Target, a thioredoxin-like protein from Dielma fastidiosa: MKKFKLIQLNGDVCAGCAQNLPVVRQVLANRDDCDFVEIGELEEIAKIVRRYGLTHLPALVLLGNNEFIGEVHGYQPEEILAVWLDAKIEQFNRQGERA

Starting design, a 90-residue minibinder: MSEVERMLDSLLDWIERNVFGRRDPAADEELAEVLARYLLRLQRKFGPEARDEIEAFVERRVAGRSPEIYRRHRRMFRRALRAFRRLARN

Backbone model:
């Protein structure tokens, strides 16, 4: 079980969010600390929304040690997603070291 | 459109999706960190002159937005530049 998990939410309300899959695969190819799950079923998406208190439906949700630590919306260009993921993971790891 | 401009256009679209869909002021500081890291990547890839091109492009893109969007983009960009300068000293 890896420390981080990236969840891709696919649905009718985000046309083209499935287009993020090859981008996510490329971003995650350079690291080994993050699992990936794709969720497209409405009931499973609703569970994520309720569990993490989301007010808008994101394209991707990031967890660290099963805690919500970030979300992004819509299409994700590879270079931007990579920078975002690095920043979130580094921030989470720094907070853990201070504790 | 040049490669720098394409990358900046994608960044500004990404900011709009991820800033103006959320009303949380703390998100501005988080996004400034992402912007600063992205500007460092651009500077490493295209050289220090890319910074002037970045600012000009942002000004043109933001000029056609509502006053609220314009002020928020500029504020966030200024925060990102401050963070970028701190990171570049290392």
């Amino acid at each position: 079980m890896k420390k981080f998990k990236l969840i891709q939410l696919n649905g009718d309300v985000c046309a083209g969010c499935a287009q993020n899959l090859p981008v996510v695969r490329q971003v995650l190819a350079n690291r080994d600390d993050c699992d990936f799950v794709e969720i497209g079923e409405l009931e499973e998406i609703a569970k994520i929304v309720r569990r993490y208190g989301l007010t808008h439906l994101p394209a991707l949700v990031l967890l660290g040690n099963n805690e919500f630590i970030g979300e992004v919306h819509g299409y994700q260009p590879e270079e931007i997603l990579a920078v975002w993921l690095d920043a979130k993971i580094e921030q989470f790891n720094r907070q853990g070291e201070r504790a | 459109m040049s490669e720098v401009e394409r990358m900046l256009d994608s960044l500004l679209d990404w900011i709009e999706r991820n800033v103006f869909g959320r009303r949380d002021p703390a998100a501005d500081e988080e996004l400034a960190e992402v912007l600063a890291r992205y500007l460092l990547r651009l500077q490493r890839k295209f050289g220090p002159e890319a910074r002037d091109e970045i600012e000009a492009f942002v000004e043109r893109r933001v000029a056609g937005r509502s006053p609220e969007i314009y002020r928020r983009h500029r504020r966030m960009f200024r925060r990102a530049l401050r963070a970028f300068r701190r990171l570049a000293r290392n």

The site covers the target's E71 and V72 on a strand, the loop from H73 to P77 with nearby H56, and a helical face from E79 to R94. The binder meets it with helices 1 and 2. All structures and binding effects here are computed, not measured.

Each candidate mutates the binder's parent sequence, the best design up to that point.

## Candidate 1: R17L and N18W

In helix 1, R17 hydrogen-bonds to the target backbone at H73 and Y75. N18 bonds to the target's H73 backbone and rests against its V72. Where does this candidate land relative to the parent sequence?

Prediction: Below it. No reliable binding pose emerges. Neither replacement can reproduce the original hydrogen-bonding group, which probably leaves the target's backbone poorly partnered.

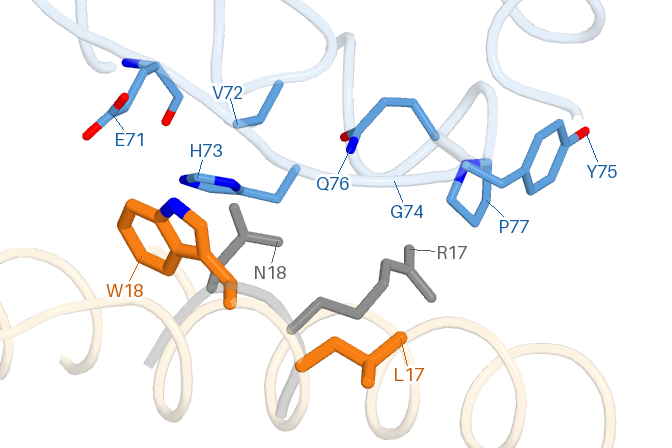
R17L and N18W overlaid on the parent's pose near target E71 to P77, with old side chains gray, new ones orange and target residues blue. Only one of the repeated predictions is pictured each time, with dashes for its possible hydrogen bonds; the discussion ignores those that don't recur across predictions.

## Candidate 2: R17F and R37K

R17 bonds to the target's loop backbone. R37, in helix 2, lies against target V83 and A87 and forms a salt bridge with E90, close to the like-charged R94. Gain, loss or wash?

Prediction: Loss. The binder cannot be placed with confidence. Phenylalanine donates no side-chain hydrogen bonds, and lysine keeps the charge but lacks arginine's broad tip. Either could matter.

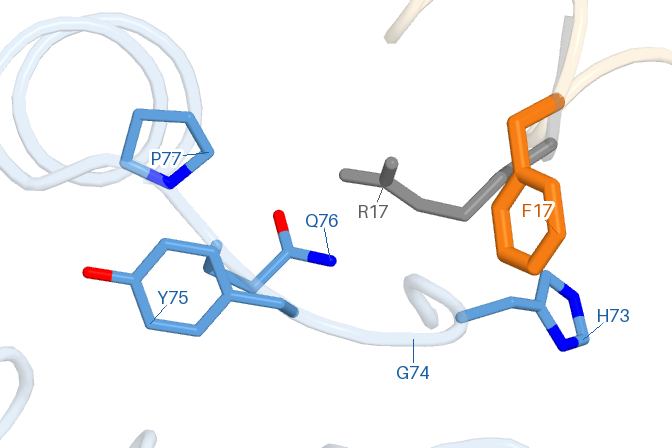
R17F beside target H73 to P77.

## Candidate 3: L11R and R37E

L11, in helix 1, touches target I80, while R37 pairs with target E90. What verdict would you give these mutations?

Prediction: Unfavourable; binding goes down, and the pose is uncertain. Plausibly, a charge suits the hydrophobic I80 contact poorly, and glutamate repels target E90 despite having R94 nearby.

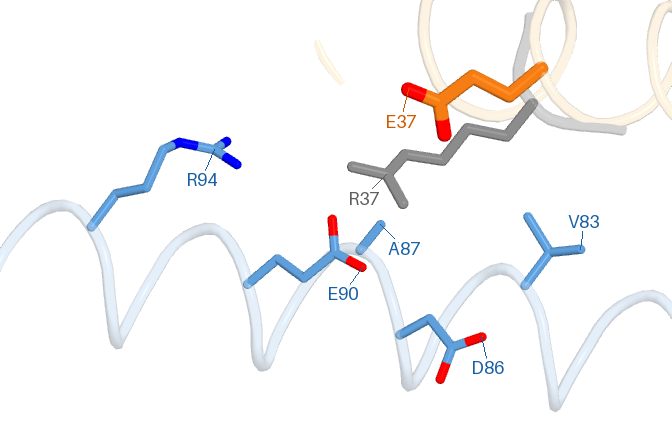
R37E overlaid on the parent's pose near target V83, A87, E90 and R94.

## Candidate 4: N18Y

N18 contacts target V72 and the backbone of H73. How does tyrosine here affect the favourability of binding?

Prediction: It goes down, with no dependable pose. This single mutation suggests that a bulky ring cannot replace an amide against the target's backbone.

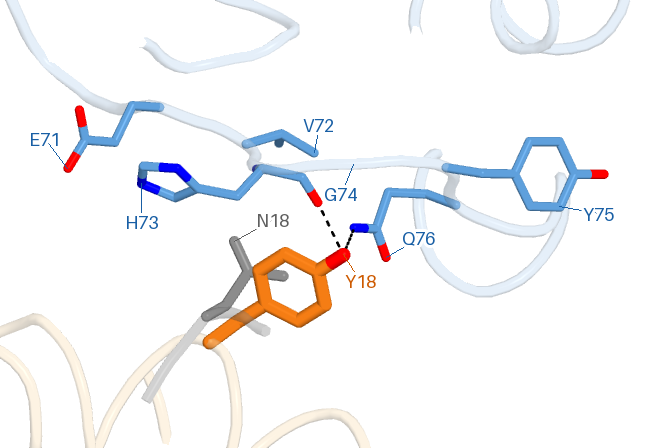
N18Y beside target E71 to Q76.

## Candidate 5: N18Q and R22K

N18 sits at target V72 and H73, and R22, in the loop after helix 1, only grazes target E71 and H73. How does this pair compare with the parent?

Prediction: Far above it. Q18 keeps both the V72 contact and the backbone hydrogen bond, while K22 finds no lasting partner. The longer amide may reach the backbone more comfortably, but the contacts do not explain so large a gain or divide the credit. Both mutations enter the parent sequence.

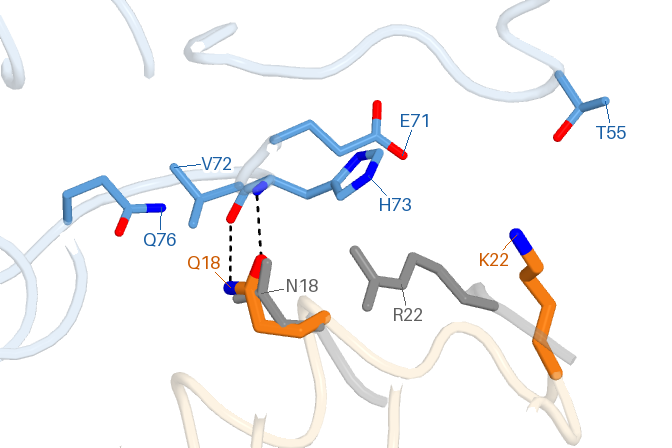
N18Q and R22K near target E71, V72 and H73.

## Candidate 6: R37Y and Y38Q

In helix 2, R37 contacts target V83, A87 and E90, and Y38 lies against target E79 and I80. Is this a gain, a loss or a wash?

Prediction: A large loss, leaving the pose unresolved. The pair gives up both a salt-bridging charge and a broad ring at position 38, and both may contribute.

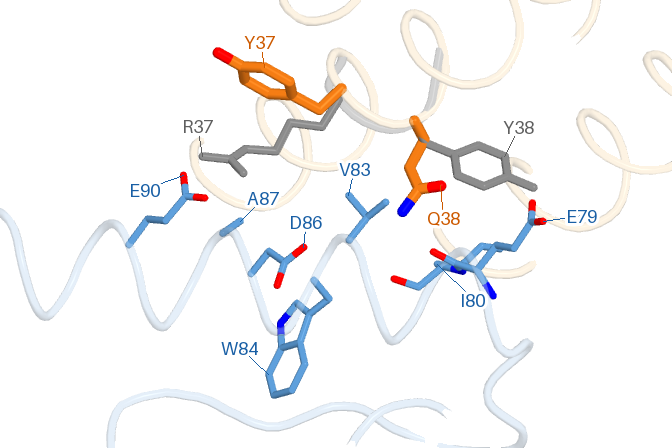
R37Y and Y38Q overlaid on the parent's pose near target E79, I80, V83, A87 and E90.

## Candidate 7: V34A

V34, in helix 2, presses against target W84. What is your verdict on alanine?

Prediction: Strongly unfavourable; binding drops sharply. No convincing pose remains. Removing just two methyl groups probably opens a gap against the tryptophan, making this small hydrophobic contact an important one.

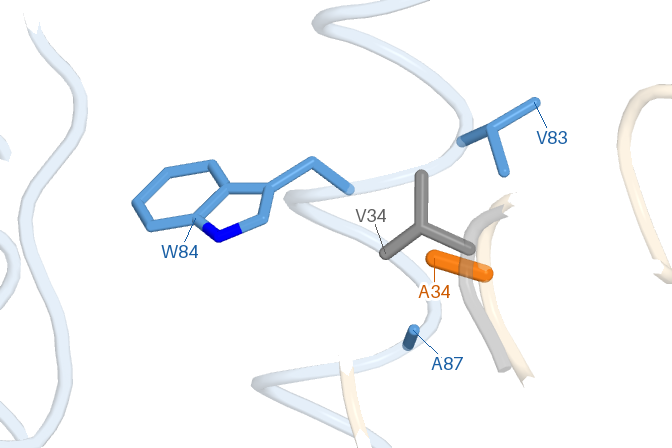
V34A overlaid on the parent's pose near target V83, W84 and A87.

## Candidate 8: L11A and R17L

L11 touches target I80. In the current parent, R17 lies along target G74 and Y75 and bonds to the Y75 backbone. What happens to the favourability of binding?

Prediction: It goes down. A11 hardly reaches I80, and L17 leans on target H73 without a hydrogen bond. The binder's W14 gains contacts with target V72, Q76 and P77, apparently too little to compensate.

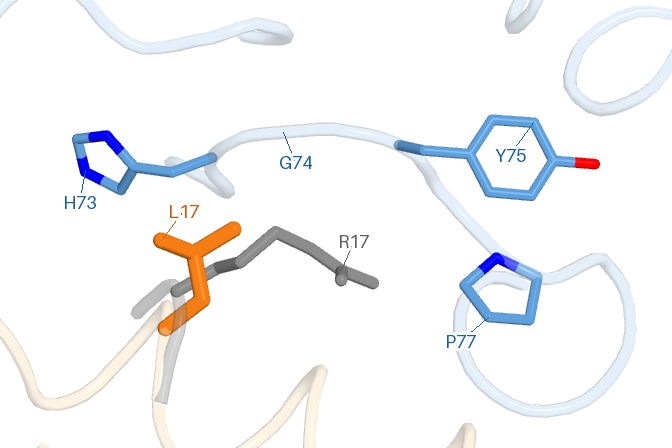
R17L beside target H73, G74, Y75 and P77.

## Candidate 9: S10E

S10, in helix 1, only brushes target P77 and I80. Where does S10E land against the parent?

Prediction: Above it. E10 settles against target P77. No salt bridge appears, so the benefit may come from the longer side chain covering the proline while its charged tip stays in water. S10E joins the parent sequence.

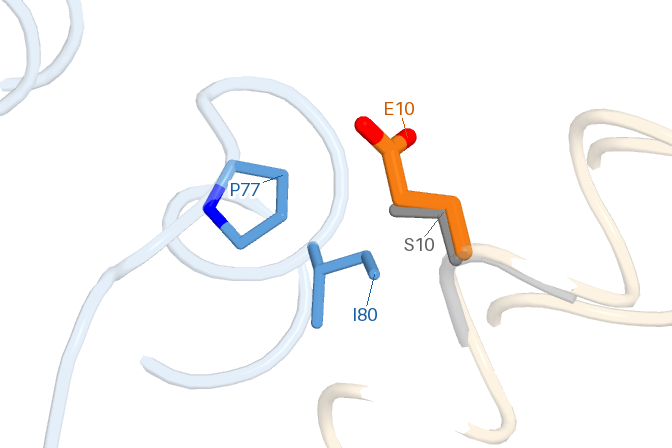
S10E beside target P77 and I80.

## Candidate 10: W14Q and R17V

W14, in helix 1, hydrogen-bonds to target Q76 and covers I80, while R17 follows target G74 and Y75. A quick check: gain, loss or wash?

Prediction: A large loss, with no trustworthy pose. Glutamine lacks tryptophan's broad surface, and valine can neither reach as far as arginine nor replace its hydrogen bond. Their separate costs are unknown.

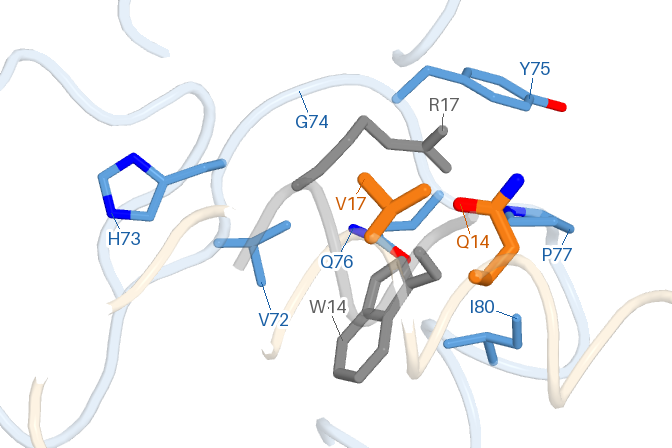
W14Q and R17V near target V72 to P77 and I80.

## Candidate 11: Q18N and D28A

Q18 now touches target V72 and H73 and bonds to the H73 backbone. D28, in helix 2, has no stable target contact. How would you judge this pair?

Prediction: Strongly unfavourable; binding falls a long way. N18 keeps the hydrogen bond and V72 contact but no longer packs against H73, and the binder's R17 loses its packing on target G74 and Y75. Glutamine's extra length may help seat this whole stretch, although A28, still clear of the target, could share the blame.

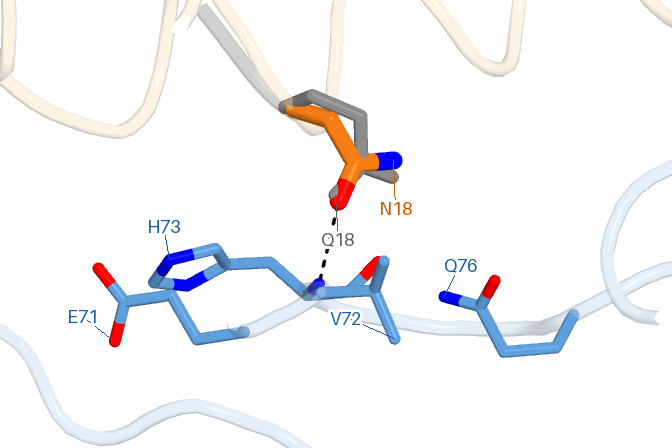
Q18N beside target E71, V72, H73 and Q76.

## Candidate 12: V58S

V58, in helix 3, makes no persistent contact with the target. How is the favourability of binding affected?

Prediction: It goes down. S58 also stays away from the target. The binder's E30 gains contacts with target W84 and K88, and its R41 a salt bridge with target D86, while R17 leaves target G74. These shifts offer no clear explanation; a small polar residue may support the binder's fold less well.

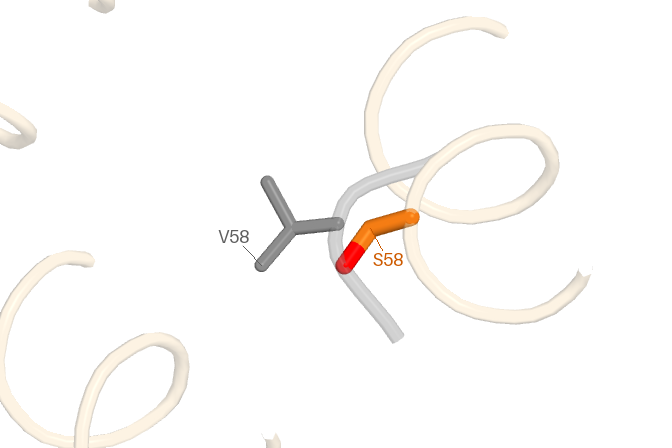
V58S, with no target residue close enough to draw.

## Candidate 13: G21A and R61Q

G21, in the binder's loop, skims target H56. R61, in helix 3, has no regular target partner. Where does this candidate land?

Prediction: Below the parent. A21 gains a backbone hydrogen bond to target H56 and touches H73, but R17 loses target G74. Q61 remains uninvolved. The loop may need glycine's flexibility, though R61Q could also be responsible.

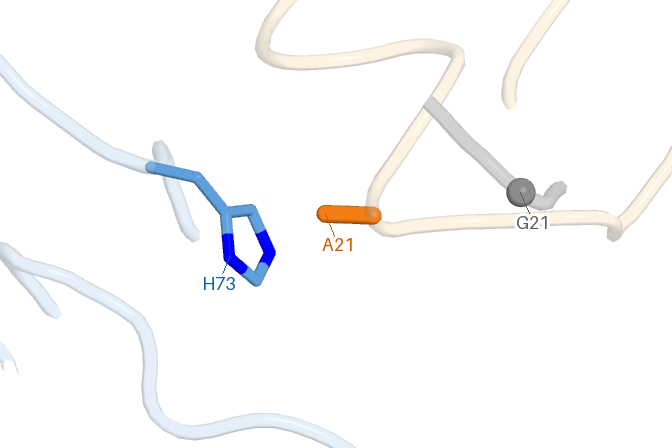
G21A near target H73, with the parent overlaid on the new pose.

## Candidate 14: E10A

E10 rests on target P77. Is alanine a gain, a loss or a wash?

Prediction: A large loss. A10 misses P77 and only grazes target I80. Like the original serine, it seems too short to cover the proline, and it also gives up glutamate's charge.

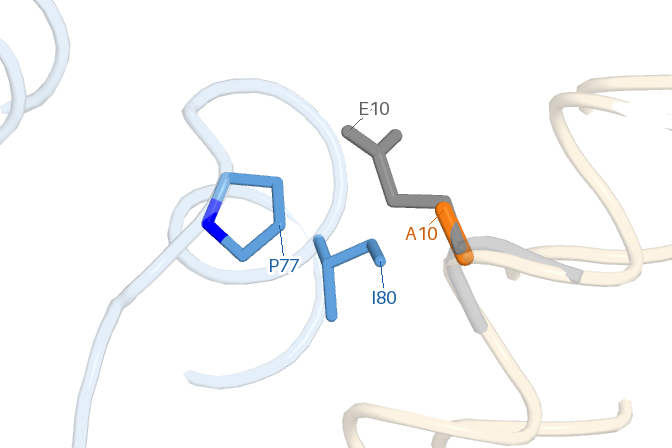
E10A beside target P77 and I80.

## Candidate 15: F20A and I69D

Neither F20, in the binder's loop, nor I69, in helix 4, holds a contact with the target. What verdict do these mutations earn?

Prediction: Unfavourable; binding goes down. The replacements do not engage the target either, so contacts cannot explain this. Losing two hydrophobic side chains may loosen the binder's own packing.

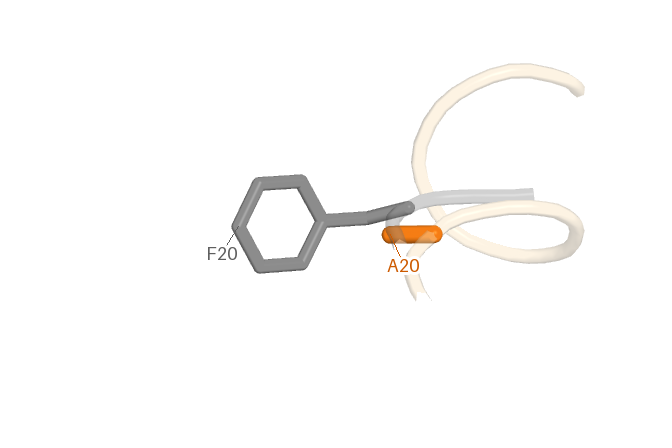
F20A, with no target residue close enough to draw.

## Candidate 16: E10W and G21N

E10 contacts target P77, and G21 is just within reach of target H56. Which way does the favourability of binding move?

Prediction: Far down. W10 loses P77 and scarcely meets target I80. N21 picks up target H73 and W14 packs against target Q76, but R17 loses its packing on target G74 and Y75. Bulk at position 10 does not restore glutamate's contact, and replacing the glycine may disturb the loop.

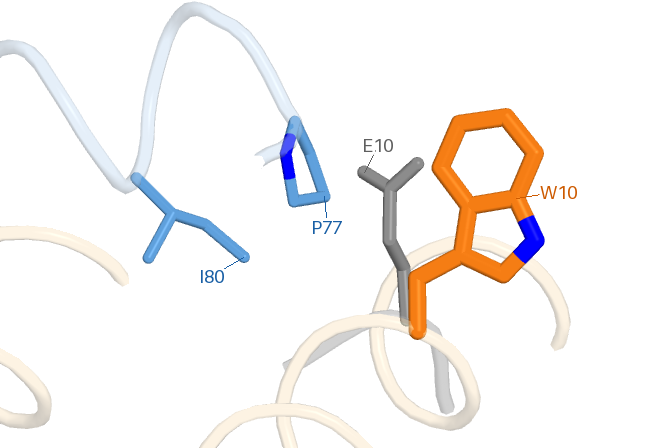
E10W beside target P77 and I80.

## Candidate 17: H73L

The binder's own H73, in helix 4, has no steady contact with the target. Where does H73L fall relative to the parent?

Prediction: Far below it. L73 also makes no steady target contact, and R17 slips off target G74. That hardly explains the size of the drop, so an indirect effect through the binder's fold is possible.

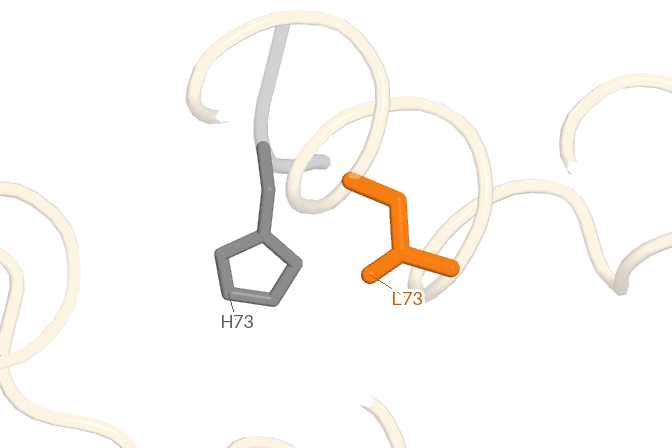
The binder's H73L, with no target residue close enough to draw.

## Candidate 18: E10Y and R17L

E10 lies on target P77, while R17 contacts target G74 and Y75 and bonds to the Y75 backbone. Gain, loss or wash?

Prediction: A large loss, and the binder's placement becomes uncertain. Both mutations exchange a long, charged side chain for a more hydrophobic one, probably weakening two holds on the same target loop.

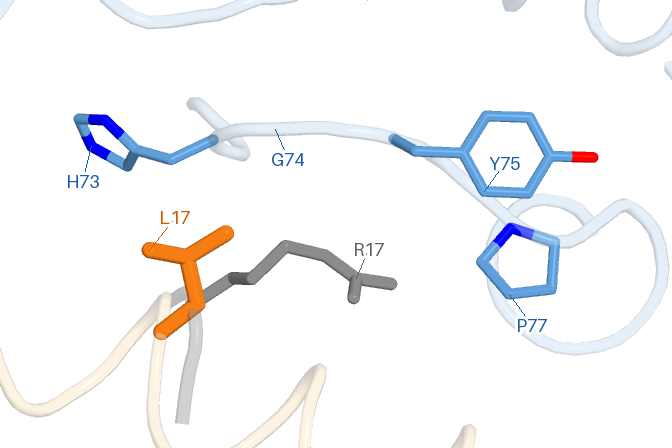
R17L beside target H73, G74, Y75 and P77.

## Candidate 19: K22R

In the current parent, the loop residue K22 forms a salt bridge with target E71 and a hydrogen bond to target H73. What is your verdict on restoring arginine?

Prediction: Neutral; binding is about flat. R22 only brushes those residues, while the binder's E30 gains a hydrogen bond to target W84 and packs against K88. Either basic residue appears to serve, which points to N18Q as the likelier source of candidate 5's gain. The parent keeps K22.

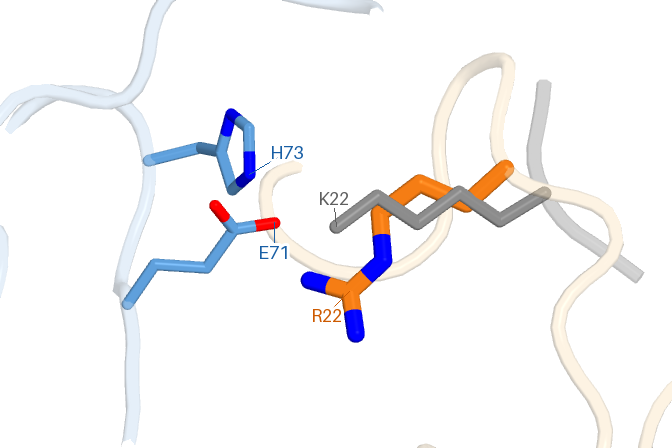
K22R beside target E71 and H73.

## What this target wants

The best design overall carries S10E, N18Q and R22K. It is predicted to bind far better than the starting design, with a confidently modelled interface.

Final sequence: MSEVERMLDELLDWIERQVFGKRDPAADEELAEVLARYLLRLQRKFGPEARDEIEAFVERRVAGRSPEIYRRHRRMFRRALRAFRRLARN

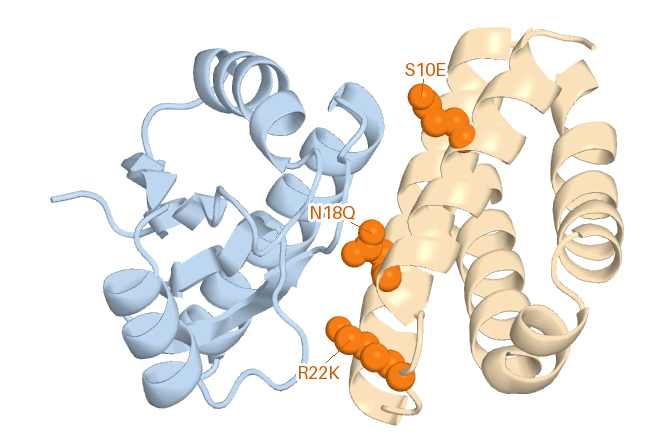
The final complex, with the target pale blue, the binder pale orange and side chains that differ from the start as orange spheres.

Along the target's V72 to P77 stretch, the predictions favour long polar side chains on binder helix 1: glutamate at 10 against P77, arginine at 17 bonding to the Y75 backbone, and glutamine at 18 bonding to the H73 backbone. Position 22, near target E71, accepts lysine or arginine.

On the target's helical face, they favour keeping hydrophobic cover with charges alongside. Binder L11, W14 and Y38 surround target I80, with W14 also bonding to Q76, and binder V34 meets target W84. Binder R37 and R41 lie on target V83, while R37 and E30 form salt bridges with target E90 and K88. Of these binder residues, only V34 is tested alone, and E30 and R41 are never mutated.

The predictions argue against alanine at binder positions 10 and 34 and a bulky ring at 18. Less directly, because the mutations come in pairs, they disfavour aromatics at 10, hydrophobic residues at 17, and replacing G21 or R37. They also favour leaving the binder's V58 and H73 alone, along with the F20 and I69 pair, since residues without steady target contacts can still matter.